Target: DinB family protein from Cytobacillus (the sequence may be one domain of it): MIENVSNHIQTVRLLTIQSLEKINPAFISTVPKGFNNNIHWNFGHIAYIQERLVFELTGERMGIGSEYETFFAAGTAPHLWQGNPPSILEIKDVLQEQTERVISVAKNKFTKTLPTPFTNKMGITFQTVGECILFSTFHEGMHLETIKRIYKSTKNK
Starting design, a 68-residue minibinder: VSEEEVREFVDAIFDGEDDDPSAGAEALAFRIQAFSGEGEDREEVDRAYREYAAGEISFQEVLRRLAR
Every statement about binding here is computed by a model; none of it has been measured.

## Trial 1: L63V

The starting design is the first baseline. On the binder's helix 4, L63 packs against the target's F126, L134 and F135. What happens if this leucine becomes the shorter valine?

Prediction: L63V is strongly deleterious in silico, so the baseline stays. V63 still reaches the target's L134 and now touches E131, but it loses F126 and F135. A likely reason is that valine is too short to fill the same nonpolar space.

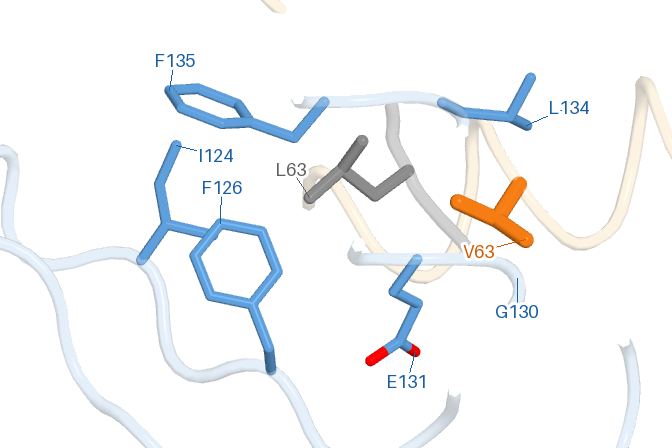
L63V on the binder, with the old side chain in gray, the new one in orange and target residues including F126, L134 and F135 in blue. Throughout, dashed lines are the polar contacts of just the one model drawn; some don't hold up in repeat predictions, and the text doesn't count them.

## Trial 2: A67R

Near the end of helix 4, the binder's small A67 sits against the target's F110, G130 and E131. Could a long, positively charged arginine work here, with E131 close by?

Prediction: A67R underperforms the baseline by a wide margin in silico, and the baseline is kept. The model finds no dependable placement for the variant, so there are no new contacts to read. Arginine's bulk may simply be too much for a spot that alanine fills.

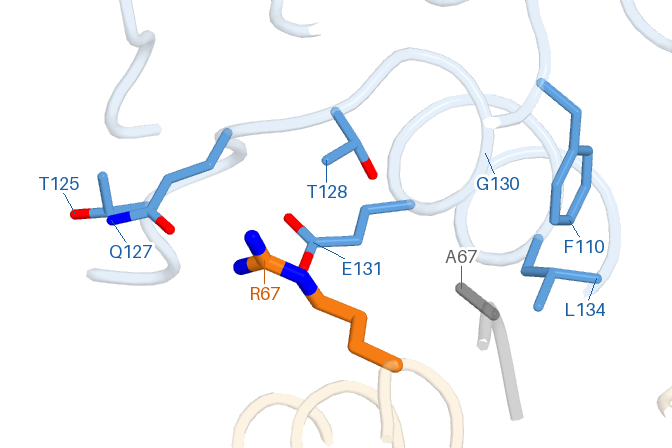
A67R laid onto the baseline's pose, near the target's F110, G130 and E131.

## Trial 3: I32E

I32, on the binder's helix 2, packs against V12 and L15 of the target. How does the design fare with a glutamate in its place?

Prediction: the mutation is much less likely to bind, by the model, and is not carried forward. Again the variant has no pose that can be trusted. The probable cause is a negative charge placed where the target offers nonpolar side chains.

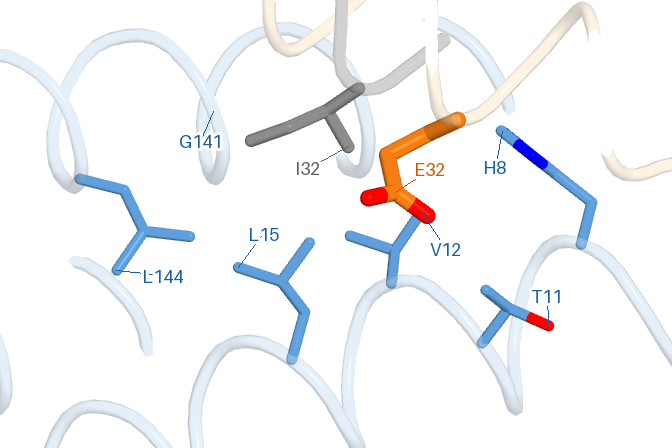
I32E laid onto the baseline's pose, near the target's V12 and L15.

## Trial 4: E26Q

E26 starts the binder's helix 2 and packs against the target's F138. Glutamine is nearly the same size but has no charge. Does the charge matter?

Prediction: computed binding goes down sharply, and the baseline remains. Yet Q26 still packs against F138. The losses lie elsewhere: the binder's G24 no longer hydrogen-bonds to the target's R149, and R64 loses its links to Q127 and E131. Nothing at position 26 itself explains the size of the drop.

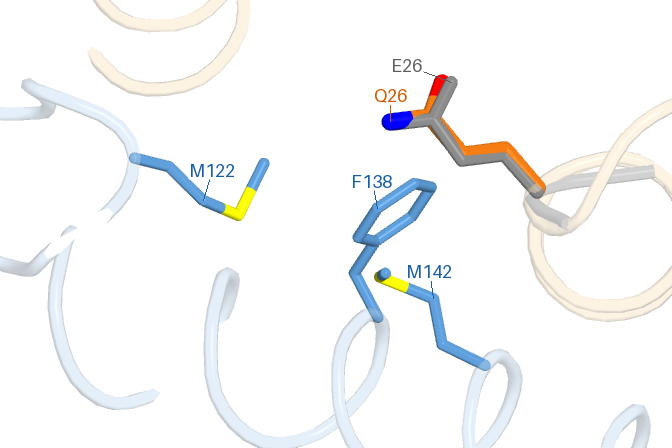
E26Q beside the target's F138 and M142.

## Trial 5: Q33A

In the middle of helix 2, the binder's Q33 hydrogen-bonds to the target's H8 and T137 and packs against F138. What if alanine removes those hydrogen bonds?

Prediction: Q33A outperforms the baseline in silico and becomes the new baseline. A33 keeps only the contact with F138. Small contacts appear elsewhere, such as the binder's F59 with the target's M142 and L66 with F138, while a few others disappear. One plausible reading is that a small nonpolar residue suits the aromatic F138 better than a polar one does, though the contacts alone don't settle it.

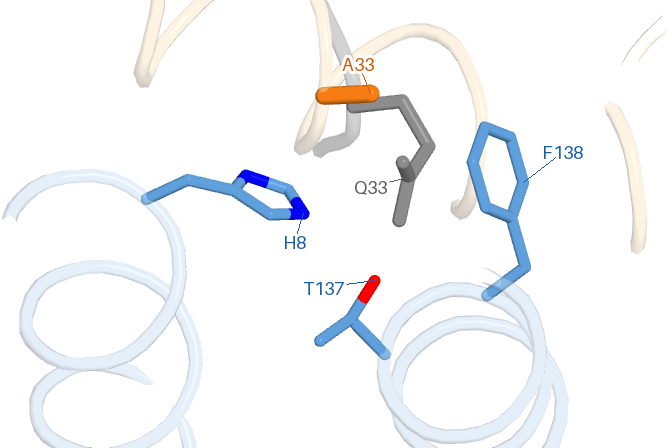
Q33A beside the target's H8, T137 and F138.

## Trial 6: A29Y

With Q33A in place, the binder's A29 on helix 2 packs against the target's F138 and G141. Would a large aromatic tyrosine gain from having F138 as a neighbor?

Prediction: A29Y is strongly deleterious, and the baseline holds. Y29 does gain hydrogen bonds to the target's H8 and T137 and still packs against F138. But it loses G141, and the binder's V1, F30 and A33 each lose a target contact. Tyrosine's size probably disturbs a close fit.

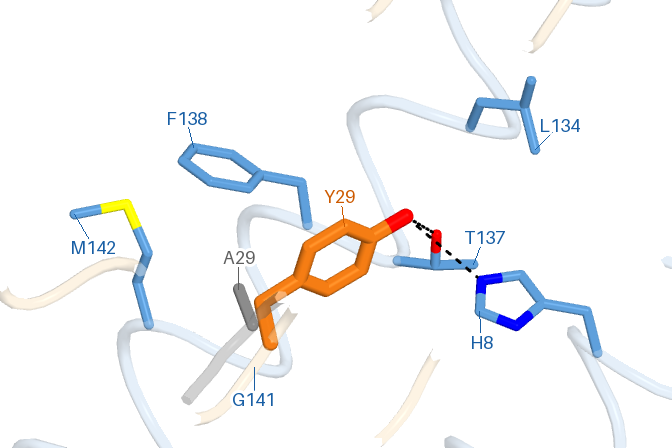
A29Y near the target's H8, T137, F138 and G141.

## Trial 7: F35S

F35, toward the end of helix 2, packs against the target's T11. Can the small, polar serine stand in for this aromatic ring?

Prediction: the variant is far less likely to bind, by the model, and the baseline is unchanged. No reliable pose comes back for it. Serine has little nonpolar surface to offer, which probably leaves this part of the interface poorly filled.

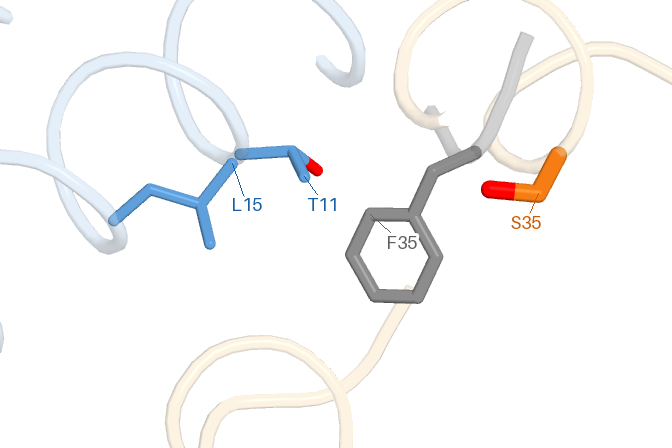
F35S laid onto the baseline's pose, near the target's T11 and L15.

## Trial 8: A25I

A25, at the start of helix 2, touches the target's M142 and E145. Does a larger nonpolar side chain, isoleucine, add anything?

Prediction: A25I is neutral, so the baseline is not replaced. I25 meets the same two target residues. Minor contacts appear elsewhere, including one between the binder's V10 and the target's K22. The extra bulk seems to be tolerated without finding a new partner.

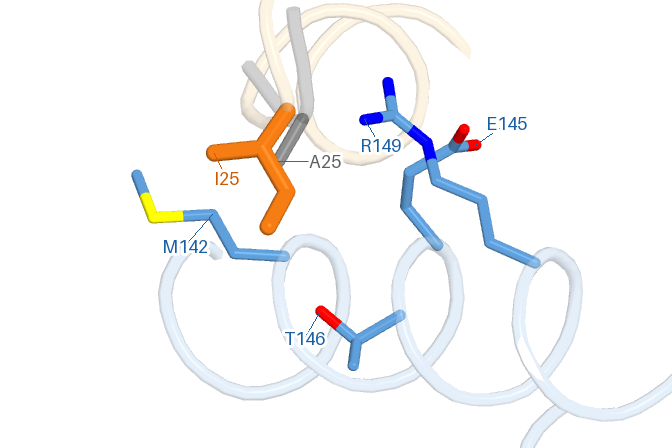
A25I near the target's M142 and E145.

## Trial 9: D19E

In the loop after helix 1, the binder's D19 forms a salt bridge with the target's K148. Does glutamate, with the same charge on a longer side chain, do as well?

Prediction: computed binding hardly moves, and the baseline stays. E19 makes no lasting contact with the target, so the salt bridge is gone. It may have contributed little in this loop.

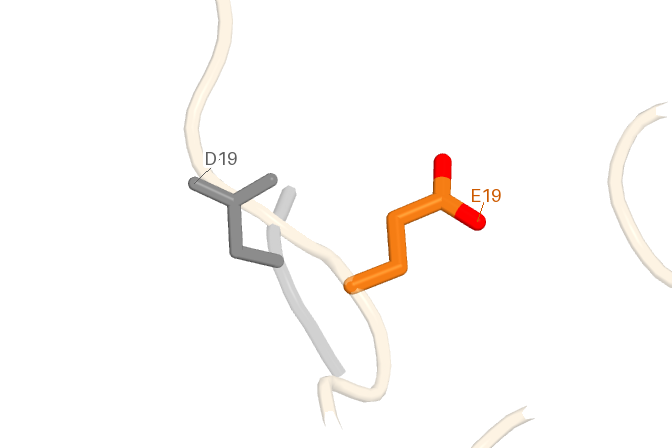
D19E with the old binder laid onto the new pose; no target residue is close enough to be drawn.

## Trial 10: A29N

Position 29 returns, with the binder's A29 again packed against the target's F138 and G141. Asparagine is much smaller than tyrosine, but polar. Is it a better fit?

Prediction: A29N underperforms heavily in silico, and the baseline is kept. N29 keeps both neighbors and adds a hydrogen bond to the backbone of F138, while the binder's V1, A33 and F59 each lose a contact. Like tyrosine, asparagine is larger and more polar than alanine, and either trait could be to blame.

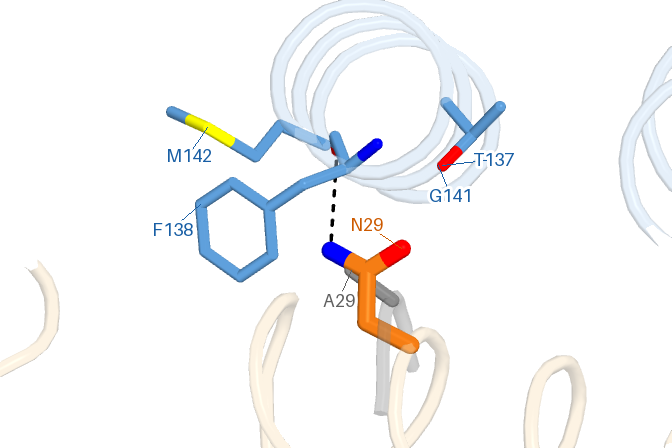
A29N near the target's T137, F138 and G141.

## Trial 11: F14R

On helix 1, the binder's F14 packs into a broad group of target residues: S19, K22, I23, I147, K148 and Y151. What does arginine do there?

Prediction: the mutation is severely deleterious, and F14 stays. The model cannot place the variant with confidence. Arginine's positive charge would sit near two lysines, K22 and K148, and the aromatic ring is lost, so a poor result makes chemical sense.

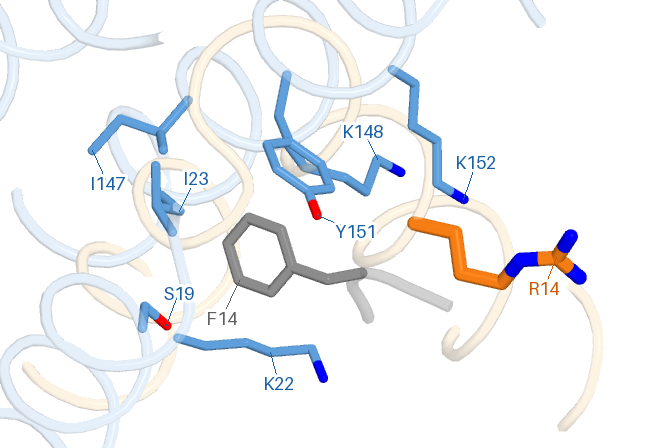
F14R laid onto the baseline's pose, among the target's K22, I23, I147, K148 and Y151.

## Trial 12: E3R

E3, at the start of helix 1, packs against the target's L14. Does reversing its charge with arginine change the outcome?

Prediction: E3R is neutral, and the baseline continues. R3 still packs against L14, and the binder's S36 gains a backbone hydrogen bond to the target's N7. Charge appears to count for little at this position.

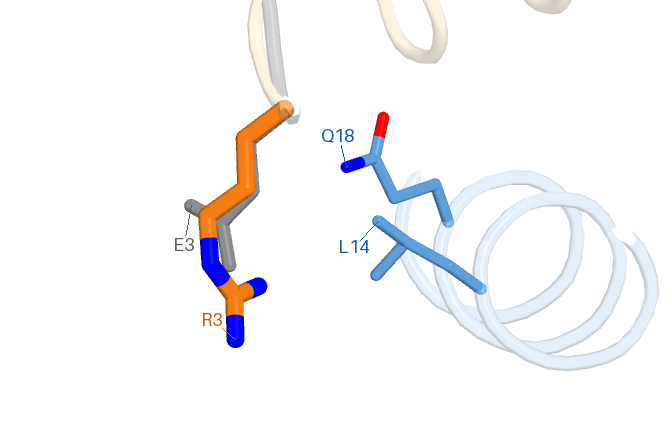
E3R near the target's L14 and Q18.

## Trial 13: A23E

In the loop before helix 2, the backbone of the binder's A23 hydrogen-bonds to the target's R149. What follows if the side chain becomes glutamate?

Prediction: the variant performs on a par with the baseline, which is retained. E23 has no stable target contact, and the binder's A25 no longer touches E145. The model seems not to depend on that single hydrogen bond.

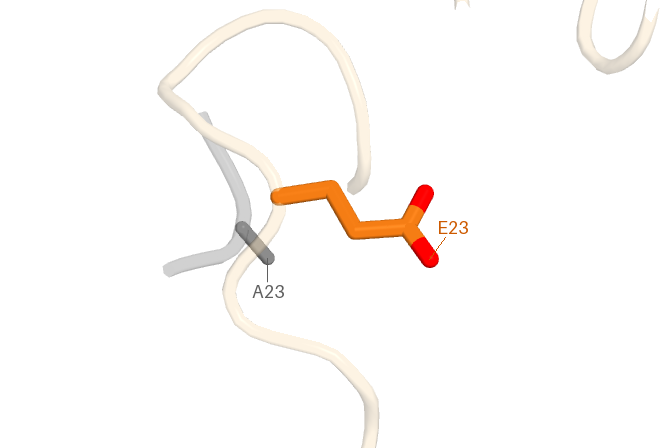
A23E in the binder's loop, with no target residue close enough to be drawn.

## Trial 14: G37L

G37, in the loop after helix 2, has no steady contact with the target. Is there anything for a leucine to reach?

Prediction: G37L is beneficial and joins Q33A in the new baseline. L37 now packs against the target's N4. Leucine gives a side chain to a position that had none, and the added surface probably helps, although one contact is modest evidence.

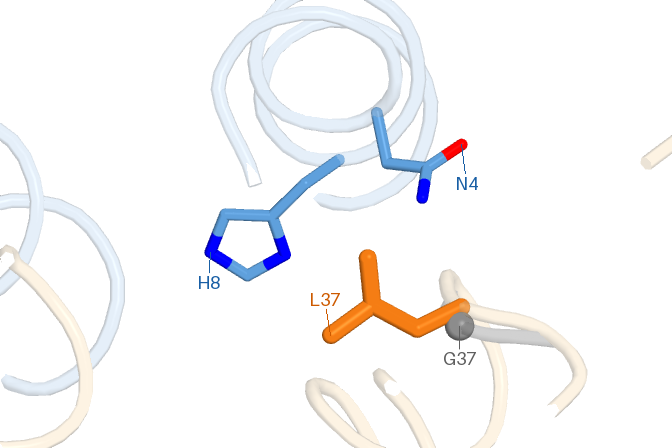
G37L near the target's N4 and H8.

## Trial 15: F59L

On helix 4, the binder's F59 packs against the target's I124, F135, F138 and M142. Can leucine, nonpolar but not aromatic, replace it?

Prediction: neutral, with no change of baseline. L59 keeps I124 and F135 but gives up F138 and M142. Elsewhere the binder's L37 reaches H8 and Q60 reaches I124. Staying nonpolar may be enough here.

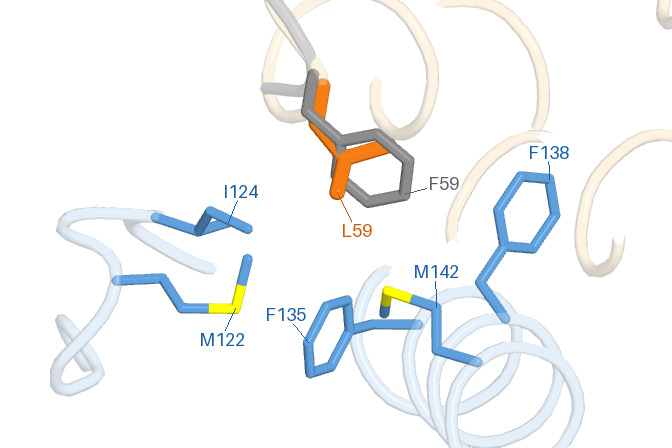
F59L near the target's I124, F135, F138 and M142.

## Trial 16: E3D

Position 3 is tried again. In the current baseline, the backbone of the binder's E3 hydrogen-bonds to the target's Q18. Does the shorter aspartate matter?

Prediction: E3D is about as likely to bind as the baseline, by the model, and is not adopted. D3 has only slight contact with L14 and Q18. Together with E3R, this suggests a tolerant position.

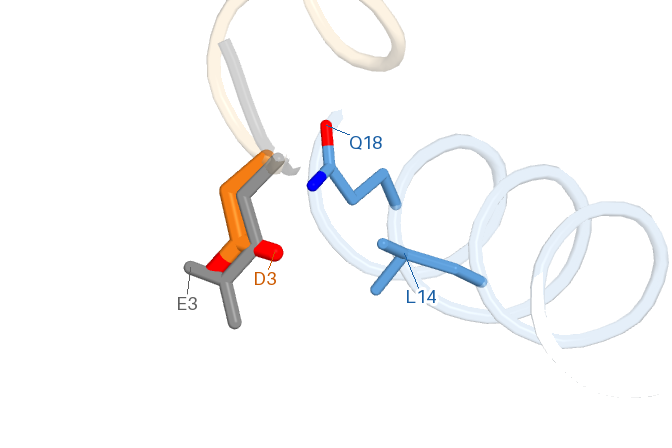
E3D near the target's L14 and Q18.

## Trial 17: I13T

I13, on helix 1, packs against the target's K148, and its backbone hydrogen-bonds to K152. What if threonine, similar in shape but more polar, takes its place?

Prediction: computed binding stays level, and the baseline stands. T13 keeps both contacts, and the binder's L37 also touches H8. The unchanged contacts fit the unchanged result.

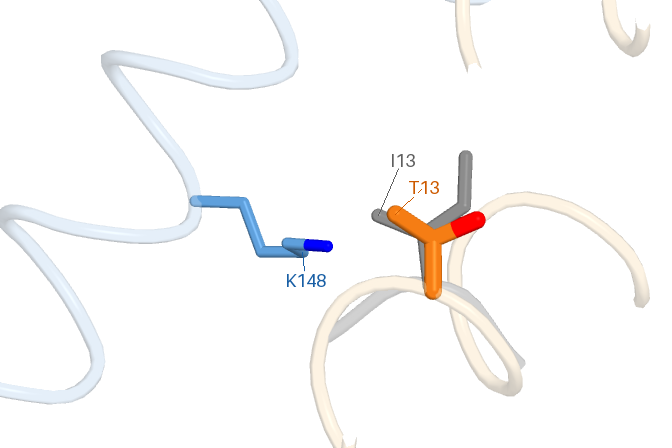
I13T near the target's K148.

## The final design

The best design overall is the start plus Q33A + G37L, and it outperforms the start by a large margin in silico.
Final design: VSEEEVREFVDAIFDGEDDDPSAGAEALAFRIAAFSLEGEDREEVDRAYREYAAGEISFQEVLRRLAR

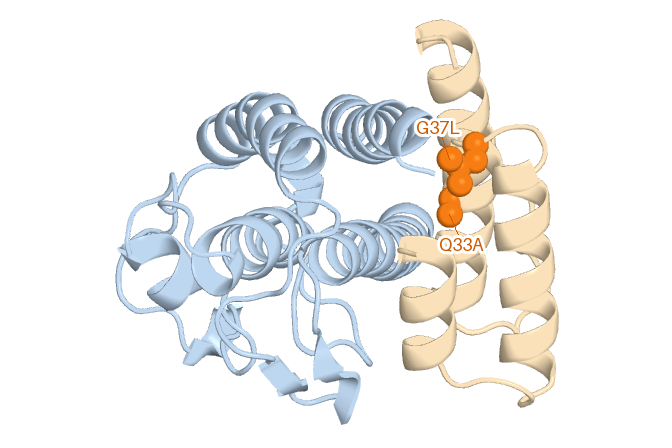
The whole final complex, with the target in pale blue, the binder in pale orange and the side chains that differ from the start as orange spheres.

## What this target wants from a binder

The predictions favor a nonpolar core. On the binder, F14 and F35 do best left as aromatic residues, I32 as isoleucine and L63 as a full-length leucine, since each replacement tried there is strongly deleterious. Position 59 is looser: phenylalanine and leucine score alike.

Small residues are favored along part of helix 2. Alanine is preferred to tyrosine and asparagine at 29, and to glutamine at 33, both beside the target's F138. At 67 alanine is preferred too, though only arginine was tried against it. Leucine at 37 is predicted to help near N4.

Avoid charge against the target's V12 and L15, and avoid positive charge near K22 and K148. Don't count on new hydrogen bonds to pay for a poor fit: both mutations at 29 gain them and still do much worse. Keep E26 as well, though the reason is unclear.

Positions 3, 13, 19, 23 and 25 accept the changes tried, so they offer freedom but no predicted gain so far. The binder's D11 and D15, which pair with the target's K22, were never varied, so their importance remains open.